A helix lying beside an exposed strand poses a mixed chemical problem for a binder: hydrophobic side chains to cover, charges to accommodate, and backbone groups that need a partner if they lose their water. This site belongs to a GCN5 family acetyltransferase from Pseudoalteromonas, and the binder was an 88-residue miniprotein.

Target sequence: MYSIKQGELKDIAIIEAQIPEFSSPKKLVDIRERLAQSHFLLLISFYHDEPIGYKLGYALSDDIFYSWLGAVLPAHRGHGLAQKMLNAQEAWVKQHHYQRIQVKTMNRFRAMLSMLIKNNYHIIDIEKAISSLDVKIRFEKALEYK

Starting binder: MDEDEFSDEIMELVVKNYENVIRFAEEGKSKEFKENVKELLKDKDEDMQLVILQILYVIAYKMYKETDDPELKKQFKKLKKIVEALMQ

In silico complex, binder last:
């Protein structure tokens, strides 16, 4: 049975070590440096007691939360975990009074692109390297408060 | 497989639409731009149509902001407004 909870940065290393696409797992020191003194949220997906996915974001400003990193182990994809972690992240971000969530991804990550569009994220910027066909796409969702 | 095809389509759209937005603006052909956009949307599902329109909007707006030439700036604004109208 799957569950989603806040977790520890070391769980990221455990998960990334099991993803074949990741030839150089991020070092915890580099993650801590990027997070610096920002407020952050780390969600971990568990299968029983085993960490098998994560979603990490941090405050870009007082008003903007940035969804930075995430992954689900290949064997556990197709069970709606990315959507469930997105929902949990949005709920946490609203609870902590941010106005917007931003996400940057690349055109080659179709599942992420599709999920963001279906969840009402809007493209707000496109960063194209002149000498490359890779594009970085920045999405934003304005959070609604009642 | 479907993920790779979707990603390649997005890549192609971004590259080609930078070129098209610039060309249509430089030539002052906003009517032809509108027809070009309608053709891009043909046979696409709702998600892809929204992606196409958002990409075009961002490109036109970015070019509008970055261009110093007043006439070209006016043309990019026209293209941006055409995309906005199609989003309704």

All structures and outcomes here came from prediction, not experiment. Residues numbered above 100 are the target's, and the rest are the binder's. The target's helix presented R110, L113, S114 and I117, and its strand ran from H122 to K128; the binder met them with its first and third helices. Each design was compared with the parent sequence, meaning the best one so far.

The first design combined F6M, Y18E and K62Y. F6 had rested on R110 and L113, Y18 had touched K128, and K62 had paired with D125 and the I126 backbone. Modelled with the target, this variant was seemingly a weaker binder. It had no reliable placement, leaving the three mutations' effects unresolved.

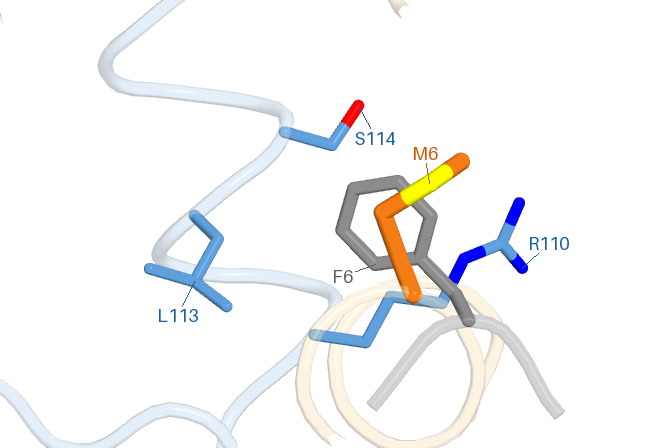
F6M near R110, L113 and S114, overlaid on the parent's pose, with the old side chain gray, the new one orange and target residues blue. These views use one predicted model apiece and draw its polar contacts as dashes; the discussion ignores those that don't recur across predictions.

E3Q and F6R altered two first-helix residues that lay against R110. The variant was predicted to bind about as well as the parent sequence, which was retained. Q3 touched S114, R6 found no steady partner, and D8 gained a salt bridge to R110, perhaps offsetting the lost ring.

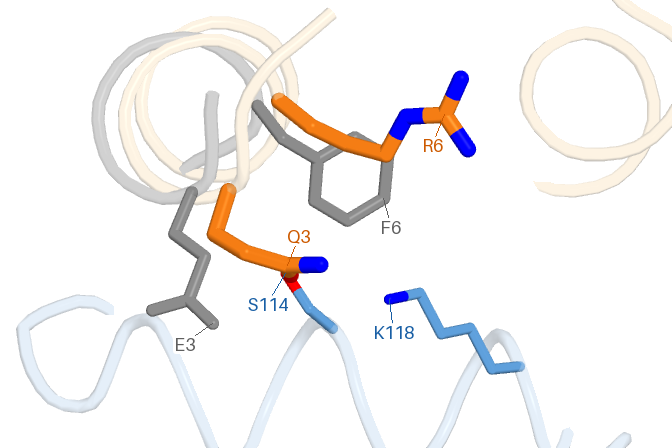
E3Q and F6R with S114 and K118, the old binder overlaid on the new pose.

Next came F6E and V58N, replacing the ring on R110 and L113 and a valine that spanned I123 to I126. Predicted affinity worsened. No dependable pose emerged, plausibly because polar groups had replaced hydrophobic ones on both helices.

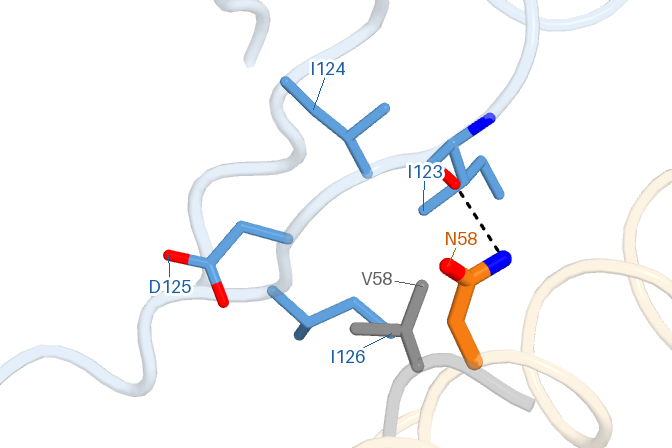
V58N beside I123 through I126.

D2Q, V58M and K62R changed a loop residue with a backbone hydrogen bond to R110, that same valine, and the lysine paired with D125. Built from the parent sequence, this was the weaker binder in the model. Its placement was uncertain, and no contacts could explain why.

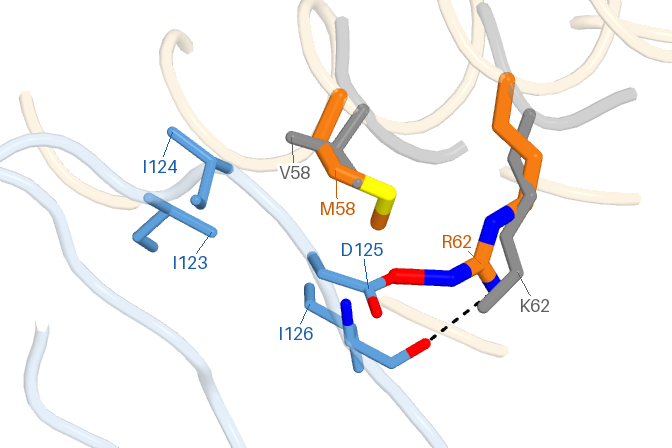
V58M and K62R along I123 through I126.

K62R was then paired with M11L, whose methionine had touched N107, L133 and D134. The modelled variant seemed no different as a binder and was set aside. L11 met V135, while R62 kept the D125 salt bridge without the I126 hydrogen bond.

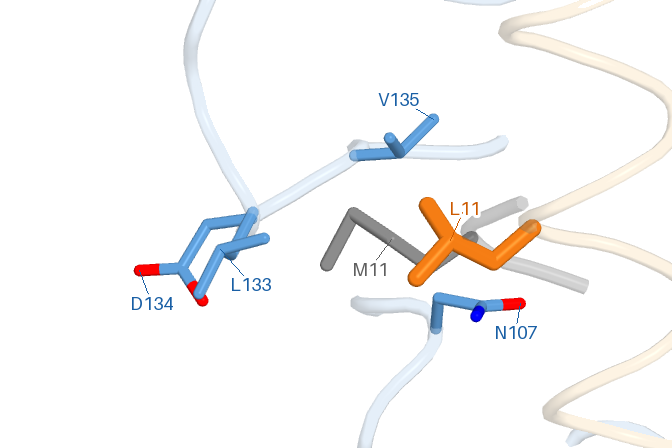
M11L among N107, L133, D134 and V135.

F6L with K62R revisited the ring on R110 and L113 and the partner of D125. This variant was predicted to bind more tightly and became the parent sequence. L6 lay on S114 and I117, R62 held both D125 and the I126 backbone, and I55 reached I123. Since K62R had brought no gain alongside M11L, leucine's fit on the target helix was a plausible, though unisolated, cause.

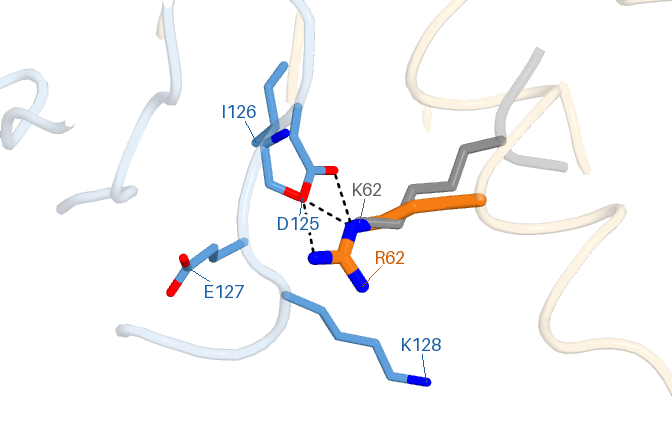
K62R beside D125 through K128.

V51T put a hydroxyl in place of a methyl on the third-helix valine that touched I117. Computed affinity fell. T51 only grazed I117 and I123. Because threonine nearly matches valine in shape, the loss suggested that this spot needed a nonpolar surface.

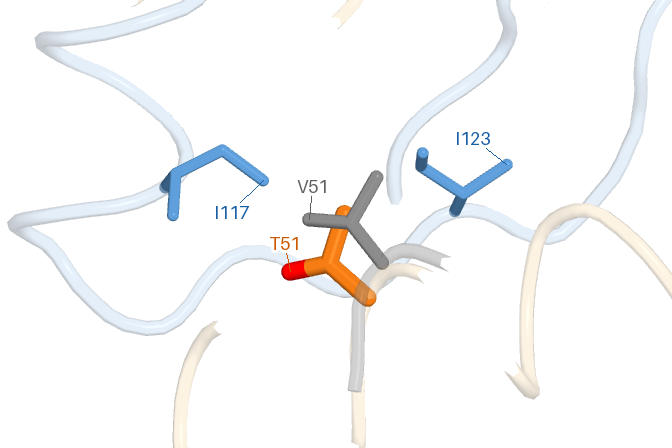
V51T near I117 and I123.

E3W, L6I and L50G altered the glutamate on R110, A111 and S114, the leucine on S114 and I117, and the leucine on H122. The result was predicted to be a far weaker binder, and it had no trustworthy pose. Tryptophan's bulk, isoleucine's branching or glycine's tendency to loosen a helix could each have contributed.

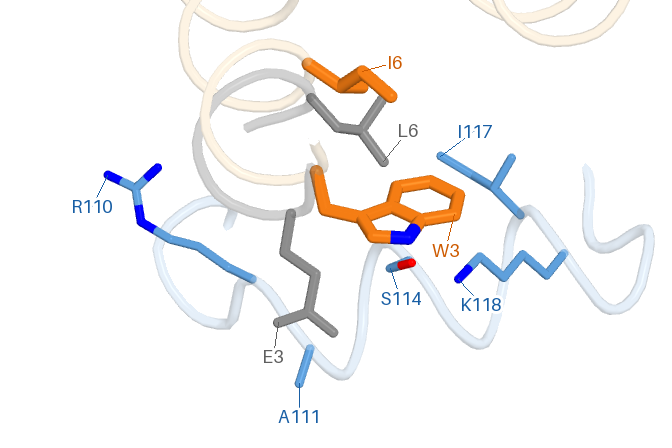
E3W and L6I near R110, A111, S114, I117 and K118, overlaid on the parent's pose.

L6M and Q54L changed the same position 6 leucine and a glutamine that touched H122 and hydrogen-bonded to the I123 backbone. In the model, this variant seemed a much weaker binder. It could not be placed reliably; leucine's inability to form that hydrogen bond was one possible reason.

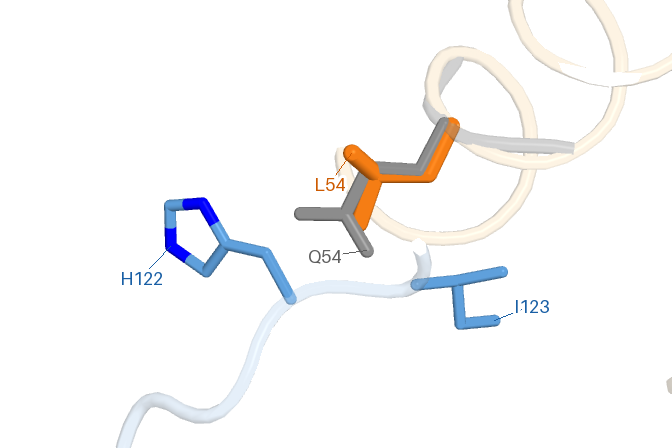
Q54L near H122 and I123, overlaid on the parent's pose.

Y18W, D47L and L50Q came together. Y18 had only brushed K128, D47 had lacked a steady partner, and L50 had touched H122. The variant was expected to bind more strongly and took over as the parent sequence. W18 covered I126 and K128, and L47 reached I117, while Q50 made no lasting contact. Added hydrophobic coverage probably outweighed the lost H122 contact.

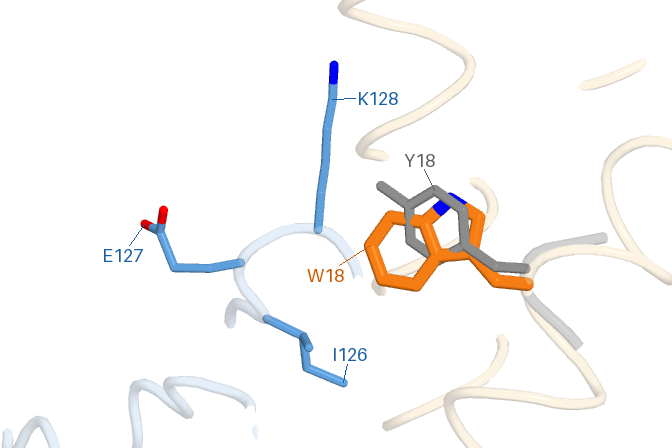
Y18W beside I126, E127 and K128.

E3R and V14A replaced the glutamate on R110, A111 and S114 and the valine on I126. Predicted affinity dropped sharply. With no credible pose, both repulsion from R110 and reduced coverage of I126 remained possible explanations.

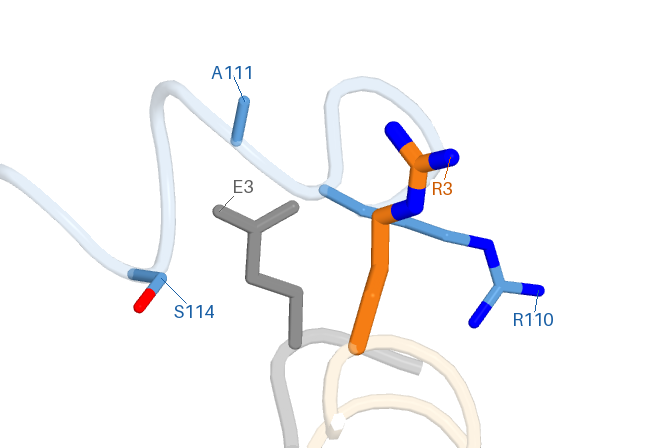
E3R near R110, A111 and S114, overlaid on the parent's pose.

L6Q, Q54G and R62K changed the leucine on S114 and I117 and the residues bonded to the I123 and I126 backbone. This design was computed to be much the weaker binder. The pose shifted: Q6 moved to R110, G54 scarcely reached I123, and K62 kept only its salt bridge. Losing both hydrogen bonds to the strand may have let the binder slide.

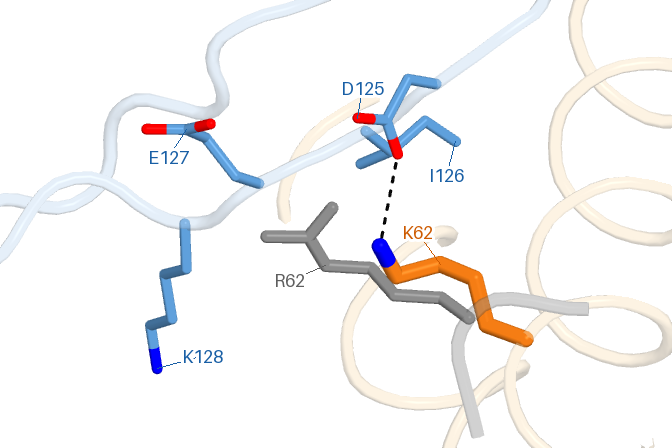
R62K beside D125 through K128.

Y57H changed a third-helix tyrosine with no steady target contact. The modelled variant seemed a stronger binder and became the parent sequence. H57 had no steady partner either, so contacts did not explain the gain.

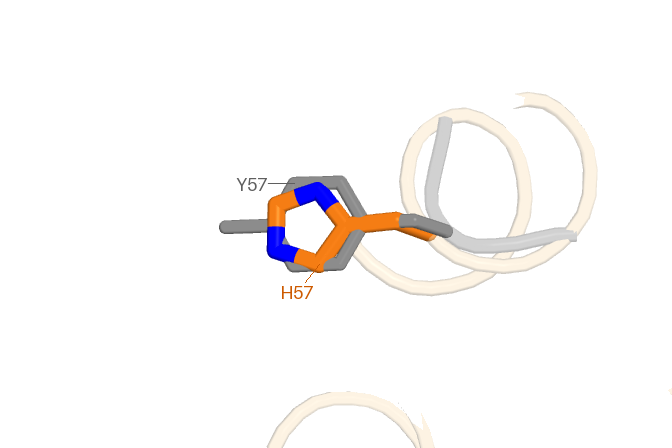
Y57H, with no target residue close enough to draw.

D4S, L47M and R62D altered an aspartate salt-bridged to R110, the leucine on I117, and the arginine paired with D125. The variant was predicted to bind less tightly than the parent sequence. M47 still touched I117, but S4 hardly reached R110 and D62 sat near the like-charged D125. Poorer charge matching was the likely cause.

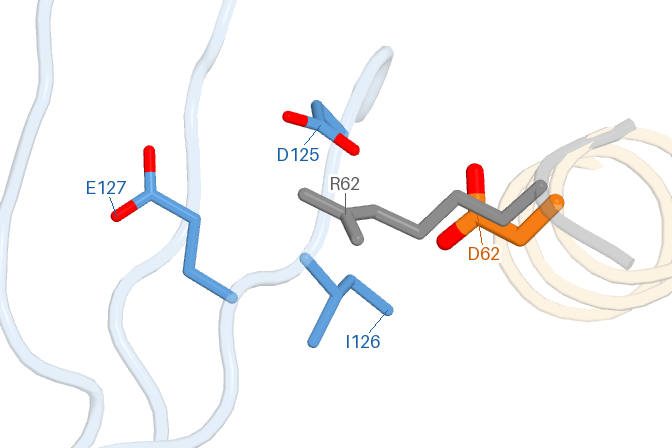
R62D near D125, I126 and E127.

Q54V alone replaced the glutamine that touched H122 and bonded to the I123 backbone. Computed affinity fell steeply, and no reliable pose remained. Like leucine and glycine before it, valine lacked a side-chain amide, which suggested that the strand's backbone needed this polar partner.

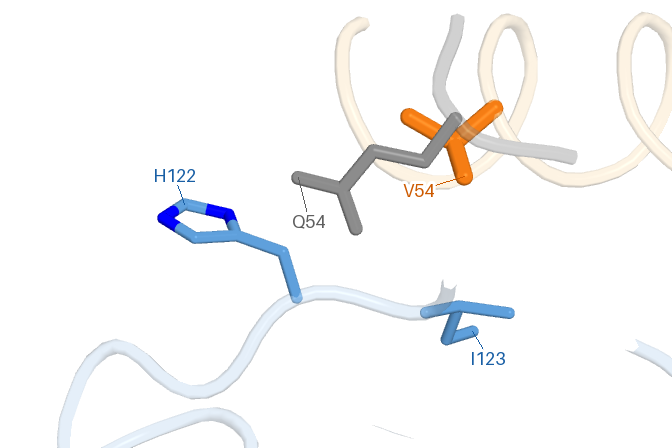
Q54V near H122 and I123.

V14W, W18L and R62K changed three residues touching I126, with W18 also on K128 and R62 on D125. Their combination was predicted to give a far weaker binder. W14 still touched I126, but L18 lost steady contact and K62 kept only the salt bridge. A looser hold on this end of the strand may have been responsible.

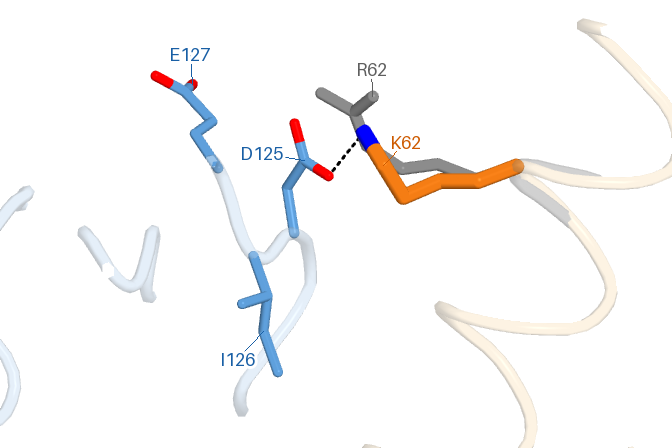
R62K near D125, I126 and E127.

S7Y and R62L replaced a serine hydrogen-bonded to N107 and R110 and the arginine holding D125 and I126. The modelled variant seemed about equal as a binder and was not adopted. L62 only skimmed the strand, but Y7 lay on R110 and L113, and L6, M11 and V14 gained hydrophobic contacts. Better packing may have compensated, so the D125 salt bridge appeared dispensable here.

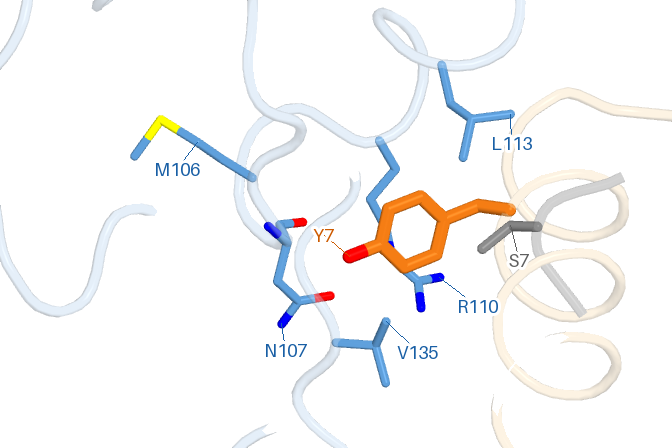
S7Y among M106, N107, R110, L113 and V135.

L6D and M11R put charges in place of the leucine on S114 and I117 and the methionine then touching S132, L133 and V135. The variant was expected to bind far less tightly. The pose shifted, with D6 against R110 and R11 making only glancing contacts. Charged groups probably suited these largely hydrophobic spots poorly, although arginine had earlier been tolerated at position 6.

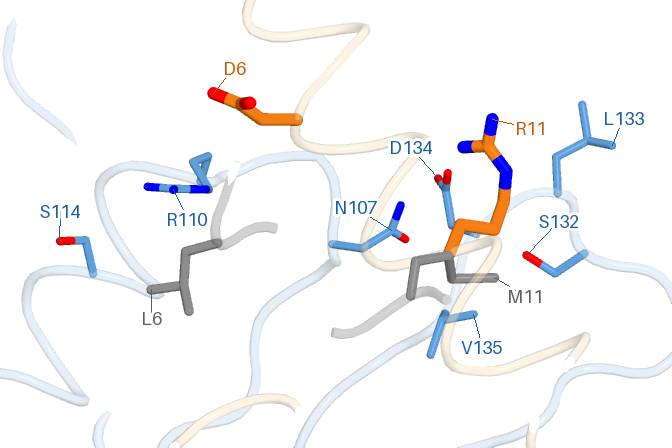
M11R and L6D among N107, R110, S114 and S132 through V135.

S7V, V14I and L47M changed the serine bonded to N107 and R110, the valine on I126 and the leucine on I117. Predicted affinity improved, and all three mutations were kept. V7 rested on R110 and L113, I14 and M47 preserved their predecessors' contacts, and I10 moved from L113 to I117. Fuller hydrophobic packing plausibly helped, though no single mutation could be credited.

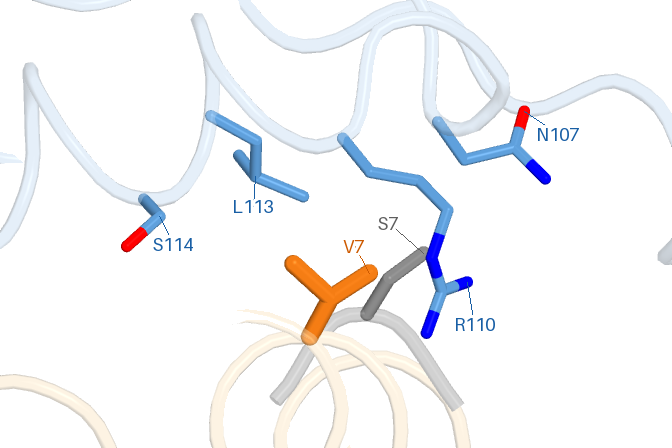
S7V near N107, R110, L113 and S114.

This was the best design overall, predicted to bind far better than the start, with a confidently modelled interface. It carried F6L, S7V, V14I, Y18W, D47M, L50Q, Y57H and K62R.

Final binder: MDEDELVDEIMELIVKNWENVIRFAEEGKSKEFKENVKELLKDKDEMMQQVILQILHVIAYRMYKETDDPELKKQFKKLKKIVEALMQ

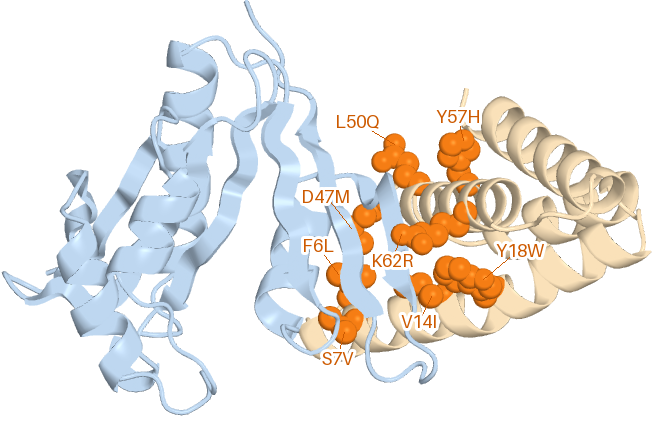
The final complex, with the target pale blue, the binder pale orange, and side chains differing from the start as orange spheres.

The predictions favored two hydrophobic patches supported by well-placed polar groups. Against the target helix, L6, V7, I10, M47 and V51 covered L113 and I117, while acidic E3, D4 and D8 gathered around R110. M11 met N107 and V135. Along the strand, I14, W18, I55 and V58 covered I126 and its neighbors, Q54 bonded to the I123 backbone, and R62 engaged D125, E127 and the I126 backbone.

The clearest preferences, each tested alone, were for glutamine at binder position 54, valine over threonine at 51 and, without an evident reason, histidine over tyrosine at 57. Less directly, the predictions favored leucine at 6 and a large aromatic at 18, and disfavored a charge at 11, a polar residue at 58, or an acid at 62 facing D125.